# Mutating a minibinder against an anti-sigma factor antagonist

The target is an anti-sigma factor antagonist from Actinomycetes.

Target sequence: MRIRTESGIGHTTVSLAGRFDAHEIGDFRKVVDLLIGPGSATLRLDLSNVVFVDSSALAEMLRSQKAAKAVGGEVILVNVSDPVRIILELTELQQVFTLESRTDPTTTTTTTTTTTTTTTTS

Starting binder: NEEEEEEEDERSRRLRRRIIRRIAELIEKAARVGDSPEEIEELRKEIVKFMLKVYEEVEDDEELIESITGLFDILIKLLKLRLRRRRRRRRRSQ

In silico complex, binder last:
Amino acid sequence: MRIRTESGIGHTTVSLAGRFDAHEIGDFRKVVDLLIGPGSATLRLDLSNVVFVDSSALAEMLRSQKAAKAVGGEVILVNVSDPVRIILELTELQQVFTLESRTDPTTTTTTTTTTTTTTTTS
Amino acid sequence: NEEEEEEEDERSRRLRRRIIRRIAELIEKAARVGDSPEEIEELRKEIVKFMLKVYEEVEDDEELIESITGLFDILIKLLKLRLRRRRRRRRRSQ
Repeated sequence: MRIRTESGIGHTTVSLAGRFDAHEIGDFRKVVDLLIGPGSATLRLDLSNVVFVDSSALAEMLRSQKAAKAVGGEVILVNVSDPVRIILELTELQQVFTLESRTDPTTTTTTTTTTTTTTTTS
Repeated sequence: NEEEEEEEDERSRRLRRRIIRRIAELIEKAARVGDSPEEIEELRKEIVKFMLKVYEEVEDDEELIESITGLFDILIKLLKLRLRRRRRRRRRSQ
């Protein structure tokens, strides 16, 4: 799974791509724990490129929400994909998060594909 | 401090056995839950509550997390099947 962060005003966007499963919990937690703190407690978790989550990933997202709320922020789920939405509905965990949709026609969507420029020439 | 390491290892093994046993009990419950909406809803709440508690307790044990995740995903699949069967039955009875 790839994890990308982008800073915004009053929030940080964390974009995930691939499978969010038990093998990815450690890396995800490290990123979240670095980002949640005074002055930057709101995370926008972009799930548009997440094709699979398991129960451990759901639990970790809830841990992140608890941590964010403890410092006055929250975790917002953005662009939840169909596979993820189905499992959130089955577990009734969608009630714990703020969900945002990109289907808002008034939102200017500049799809800036920020390729993670991995320096492949080392 | 070998005594502390041995105690933590044994505690971890006891916790693992307890968690796996309870997951197995929930799987049996899910396999035999009736068509009652209240029973299915109550089981769903029990499963999710236990799942979240377990992941909070075992936060650093990667091997245990992998093991129990497979079992919890079976539970979620069983819930999905029960909820889908209820939807099909309601449509047919109309």

Every structure and change in binding here is computed, not measured.

## E to D at position 56, E to R at position 59

How do these binder mutations change affinity for the target?

Result: They probably raise it, and this mutant becomes the incumbent, the design to beat. The starting binder has no reliable placement. Now R59, in a loop, makes a backbone hydrogen bond to target R29, despite lying near the similarly charged target R63. D56 makes no lasting contact, and neither mutation can be credited alone.

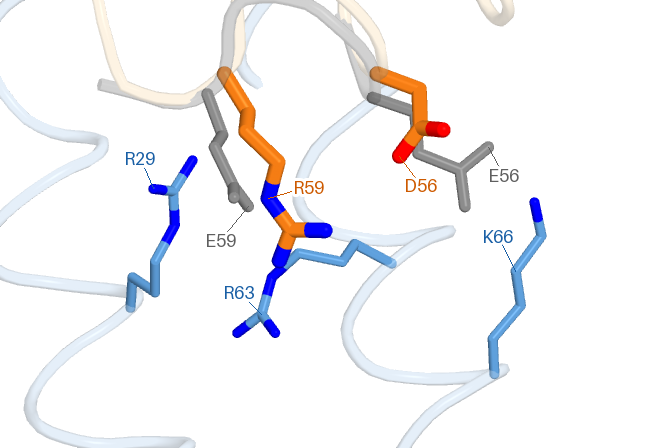
Binder R59 and D56 replace glutamates near target R29 and R63, with old side chains gray, new ones orange and target residues blue. In every panel, a dashed line is a polar contact in that particular model; the text follows the consensus of the predictions, so the two can differ.

## E to D at position 4, K to R at position 80

How does this mutant fare against the incumbent?

Result: It is predicted to fare about equally, and is not kept. Position 4 lies outside the interface. In helix 3, R80 rests against target L90 as lysine does, suggesting that either long side chain serves.

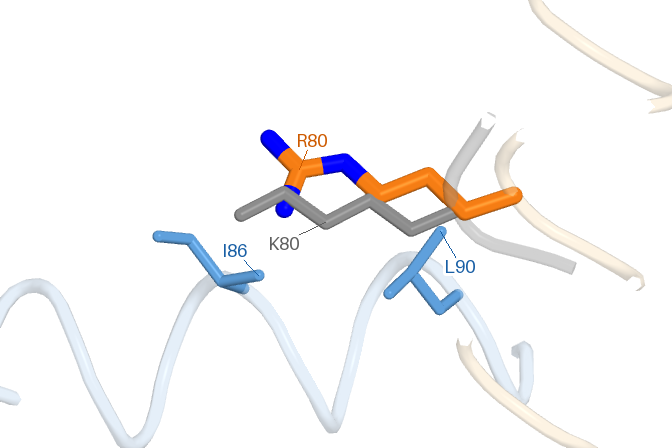
K to R at position 80, beside target I86 and L90.

## V to S at position 48, T to H at 69, F to H at 72, K to F at 80

Does this mutant gain or lose affinity?

Result: It loses much of its predicted affinity, and no dependable binding arrangement remains. In the incumbent, V48 meets target T91 and L93, T69 meets target D54 and S56, F72 grazes target S55, and K80 meets target L90. Serine may remove useful nonpolar surface, while histidine at 69 may crowd its neighbors.

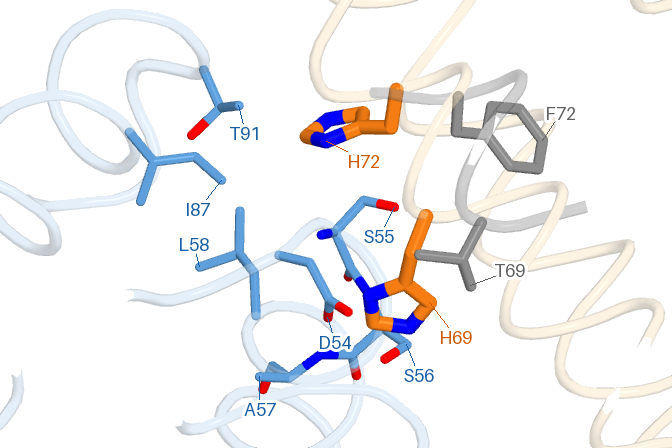
Histidines replace binder T69 and F72, overlaid on the earlier pose near target D54, S55 and S56.

## R to Q at position 44, K to R at position 80

Does this pair improve binding, or is it a liability?

Result: It is a large predicted liability, leaving the binder's placement uncertain. The incumbent's R44, in helix 2, lies against target T91 and forms a salt bridge with target E92, which neutral glutamine cannot do. Since R80 is tolerated earlier, suspicion falls on Q44, though it is not tested alone.

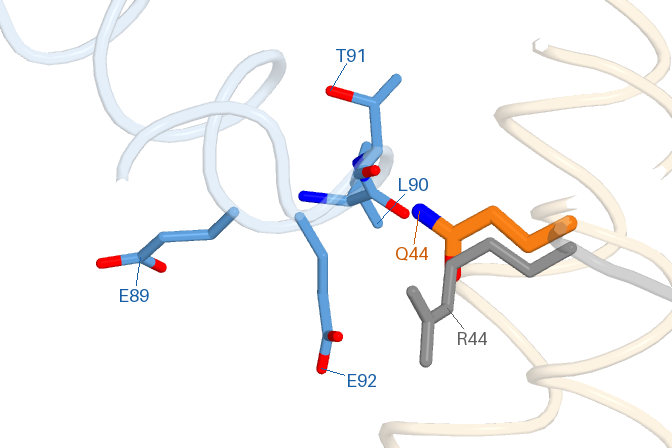
R to Q at position 44, overlaid on the earlier pose near target T91 and E92.

## E to R at position 66, I to L at position 74

Compared with the incumbent, has binding improved?

Result: Yes, predicted binding has improved, and both mutations carry forward. In helix 3, E66 hydrogen-bonds to target H23; R66 gives up that bond but lies across both target A22 and H23, perhaps thanks to its length. L74 has no steady partner. Elsewhere, R59 gains packing against target R63, while R44 loses its packing against target T91.

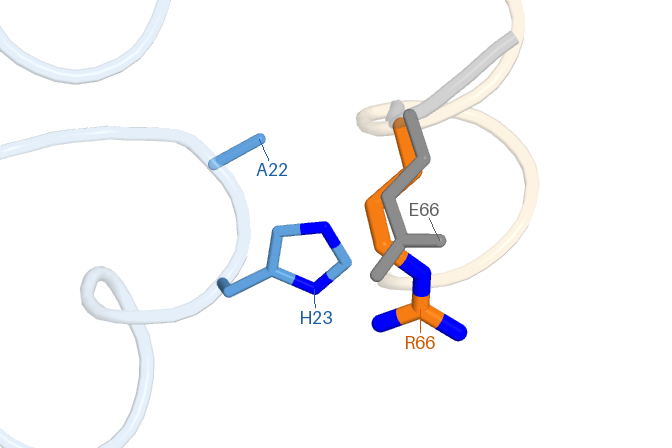
E to R at position 66, beside target A22 and H23.

## L to I at position 43, R to A at position 92

What do these mutations do to affinity?

Result: They probably raise it, and both are kept. Neither position touches the target consistently, before or after, so the contacts do not explain the gain.

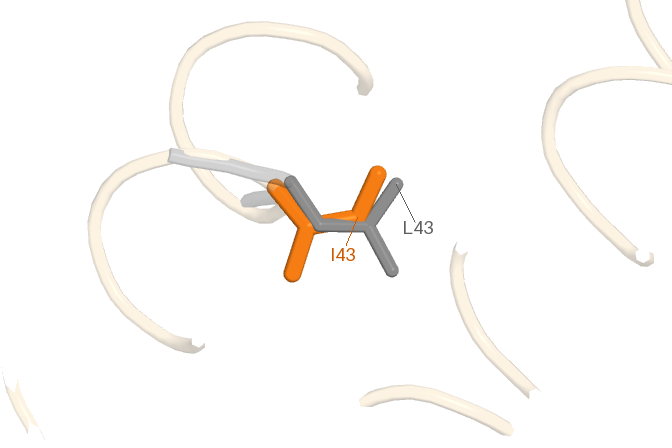
L to I at position 43, with no target residue nearby.

## R to H at position 59, D to E at position 73

How does this pair fare against the incumbent?

Result: It fares far worse in the prediction, with no convincing complex. The incumbent's R59 contacts target R29 and R63, while D73 hydrogen-bonds to the backbone and side chain of target S55. Glutamate keeps the charge but may overshoot that geometry, and histidine lacks arginine's reach.

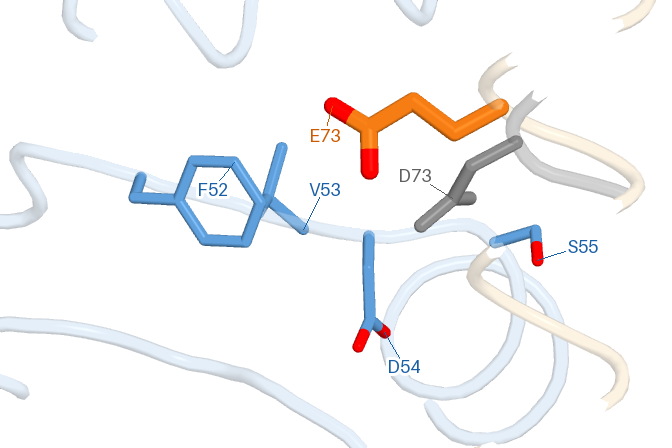
D to E at position 73, overlaid on the earlier pose near target D54 and S55.

## R to I at position 17, I to L at 76, K to R at 80, L to I at 83

Is affinity gained or lost here?

Result: The mutant gains predicted affinity and becomes the incumbent. L76 keeps isoleucine's contacts with target I87, L90 and T91. R80 still meets target L90, I83 only brushes it, and I17 has no target partner. Binder L79 now also reaches target L90, while Y55 loses a hydrogen bond to the backbone of target S56. A better fit around this largely nonpolar patch is a plausible explanation.

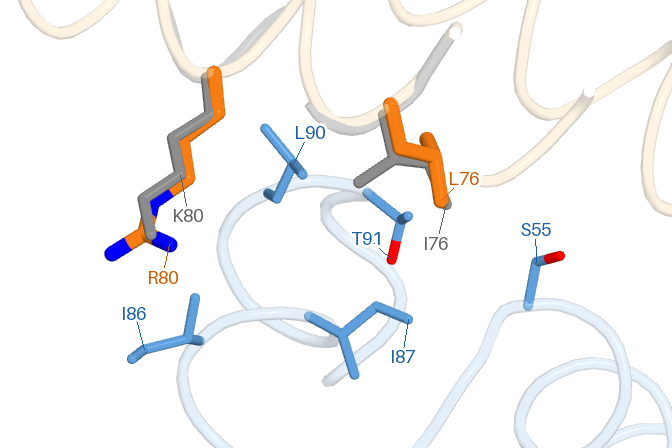
Binder L76 and R80 replace isoleucine and lysine near target I87, L90 and T91.

## Y to L at position 55, L to F at position 76

Are these mutations an improvement or a liability?

Result: They are a severe predicted liability, and the binder no longer docks reliably. The incumbent's Y55 spreads over target S55, S56 and A59 and hydrogen-bonds to that S55; leucine has neither its ring nor its hydroxyl. Phenylalanine may also be too bulky for L76's place against target I87, L90 and T91.

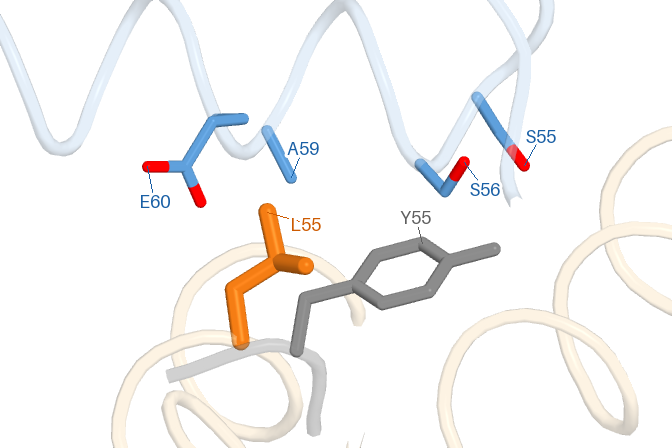
Y to L at position 55, overlaid on the earlier pose near target S55, S56 and A59.

## R to Q at position 66, T to S at 69, D to R at 73, R to E at 80

Does this mutant bind better than the incumbent?

Result: No, predicted binding has declined sharply, with no trustworthy placement. The mutations disturb helix 3 where it meets target H23, D54, S55 and L90. Arginine at 73 might seem a good partner for acidic target D54, but it cannot accept hydrogen bonds as aspartate does, which may contribute.

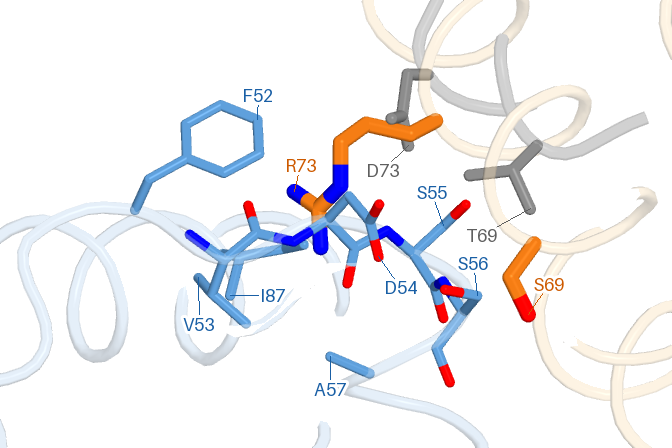
Binder R73 and S69 replace aspartate and threonine, overlaid on the earlier pose near target D54 and S55.

## L to F at position 52, Y to F at 55, E to D at 62, D to H at 73

How does this set change affinity?

Result: It probably lowers it greatly, and the binder docks differently. Position 52 leaves target A59, L62 and L93 for target V53, D54, S55 and I87. Binder F55 moves to target F52, P83 and I87, H73 moves to target I86, and position 62 stops grazing target G26. Extra bulk at 52 and lost hydrogen bonds to target S55 may disfavor the original arrangement.

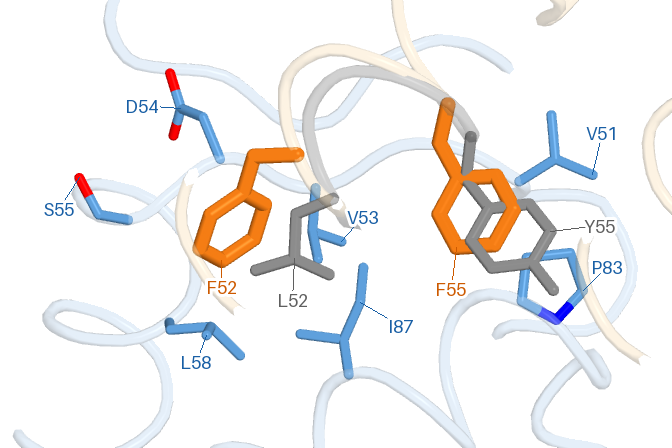
Phenylalanines replace binder L52 and Y55 near target V53, P83 and I87, with the old binder overlaid on the new pose.

## E to D at position 5, V to A at 33, S to D at 36, S to N at 93

How does this mutant compare with the incumbent?

Result: It is expected to fare about equally, so the incumbent stays. None of these helix and loop positions engages the target in either design.

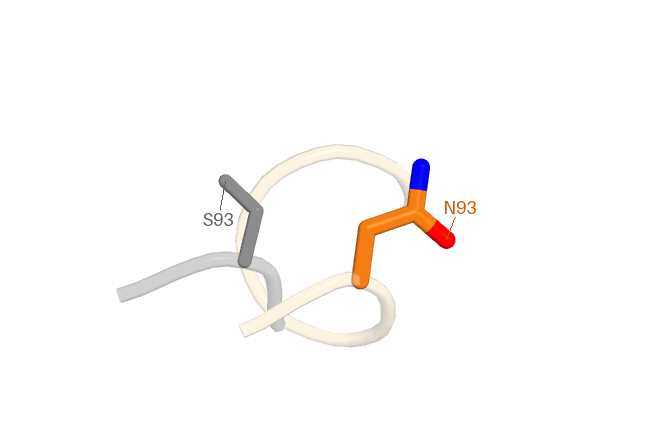
S to N at position 93, with no target residue nearby.

## D to S at position 73, L to R at position 79

Does this pair gain or lose affinity?

Result: It loses predicted affinity heavily, and its position on the target is unresolved. Serine may be too short to reproduce D73's bonds to target S55, while arginine brings a charge where L79 makes nonpolar contact with target L90.

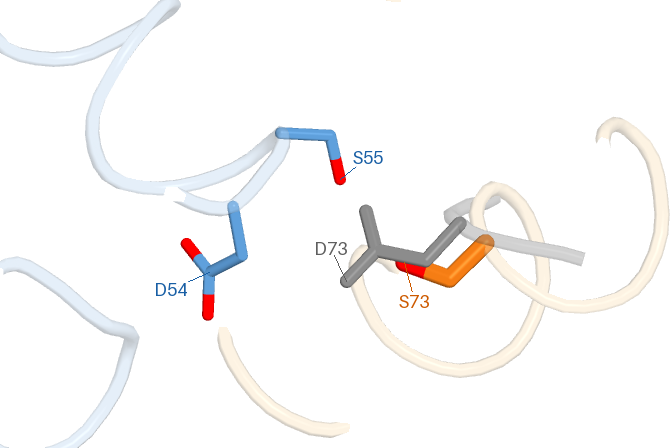
D to S at position 73, overlaid on the earlier pose near target D54 and S55.

## D to E at position 60, D to P at 73, L to V at 76, I to M at 83

Does this set help binding or hinder it?

Result: It is a major predicted liability, yielding no credible complex. Proline cannot supply D73's hydrogen bonds and may distort helix 3, while valine may underfill L76's site. The mutations also alter D60, which forms a salt bridge with target R29, and I83, which skims target L90.

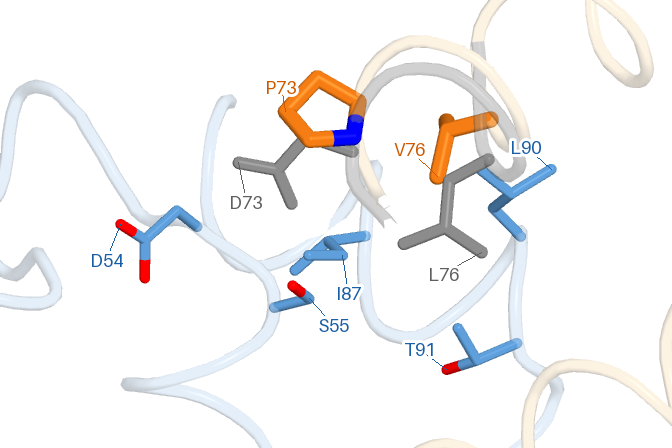
Binder V76 and P73 replace leucine and aspartate, overlaid on the earlier pose near target S55, I87 and L90.

## R to E at position 11, D to N at 60, L to I at 78, R to E at 87

Has binding improved over the incumbent?

Result: Yes, modelled binding has improved, and all four mutations are kept. N60 only brushes target R29, giving up aspartate's salt bridge, and the other positions have no steady target partners. The contacts do not explain the gain, but the bridge appears dispensable.

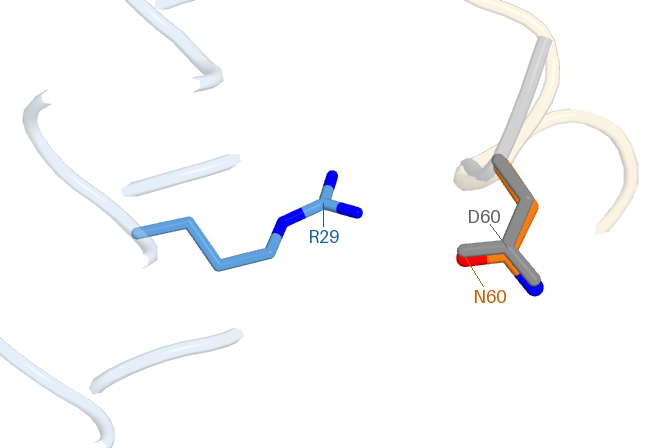
D to N at position 60, beside target R29.

## R to K at position 44, K to S at 49, Y to F at 55, T to G at 69

What happens to affinity with these mutations?

Result: It probably falls. K44 keeps the salt bridge to target E92 but lacks arginine's hydrogen bond to the backbone of target L90. F55 retains the ring's packing without the bond to target S55. G69 trades packing against target D54 for a backbone hydrogen bond to target S55, and L76 loses touch with target I87. Position 49 stays uninvolved. Several small losses may add up.

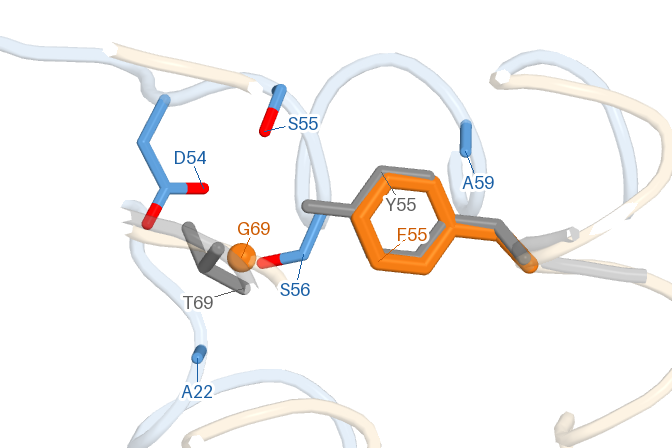
Binder F55 and G69 replace tyrosine and threonine near target D54, S55 and S56.

## R to A at position 18, E to S at position 41

How does this mutant fare beside the incumbent?

Result: It fares about equally in the prediction and is not kept. Neither position holds a target contact, and new packing between binder I65 and target I25 brings no evident benefit.

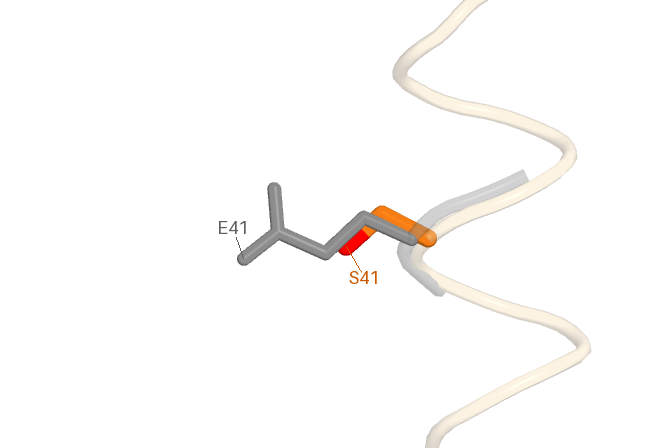
E to S at position 41, with no target residue nearby.

## What does this target want from a binder?

The best design is the mutant that adds E11, N60, I78 and E87 to the mutations kept earlier. It is predicted to bind far better than the start, with a confidently modelled interface.

Final binder: NEEEEEEEDEESRRLRIRIIRRIAELIEKAARVGDSPEEIEEIRKEIVKFMLKVYDEVRNDEELIRSITGLFDLLLKILRLRIRRRERRRRASQ

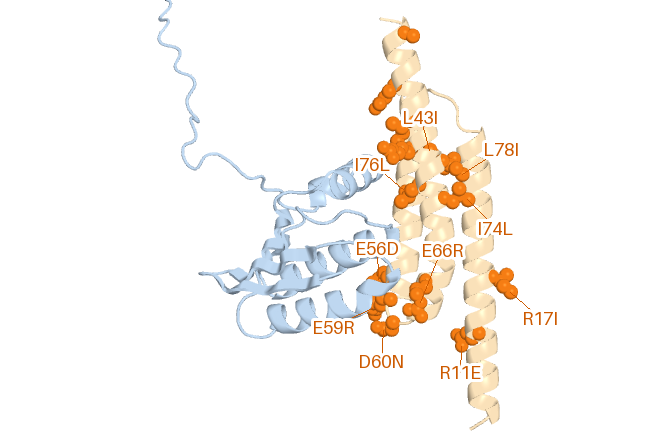
The final complex, with the target pale blue, the binder pale orange and side chains changed from the start as orange spheres.

The predictions favor an interface carried by binder helices 2 and 3. Aliphatic side chains suit the largely nonpolar patches: V48 against target T91 and L93, L52 against target A59, L62 and L93, and L76 and L79 around target L90, flanked by arginine or lysine at 80.

Around target D54, S55 and S56, they favor M51, a compact T69, and hydrogen bonds from Y55 and D73. Every mutant replacing D73 is predicted to fare far worse, despite aspartate's like charge with target D54, although each carries other mutations too. Long arginines at 44, 59 and 66 reach target E92, R29 and H23, respectively.

The predictions argue against aromatic bulk at 52 or 76, charge at 79, proline in helix 3, and losing R44's charge or Y55's hydroxyl. Each warning is an inference from mutations made in combination.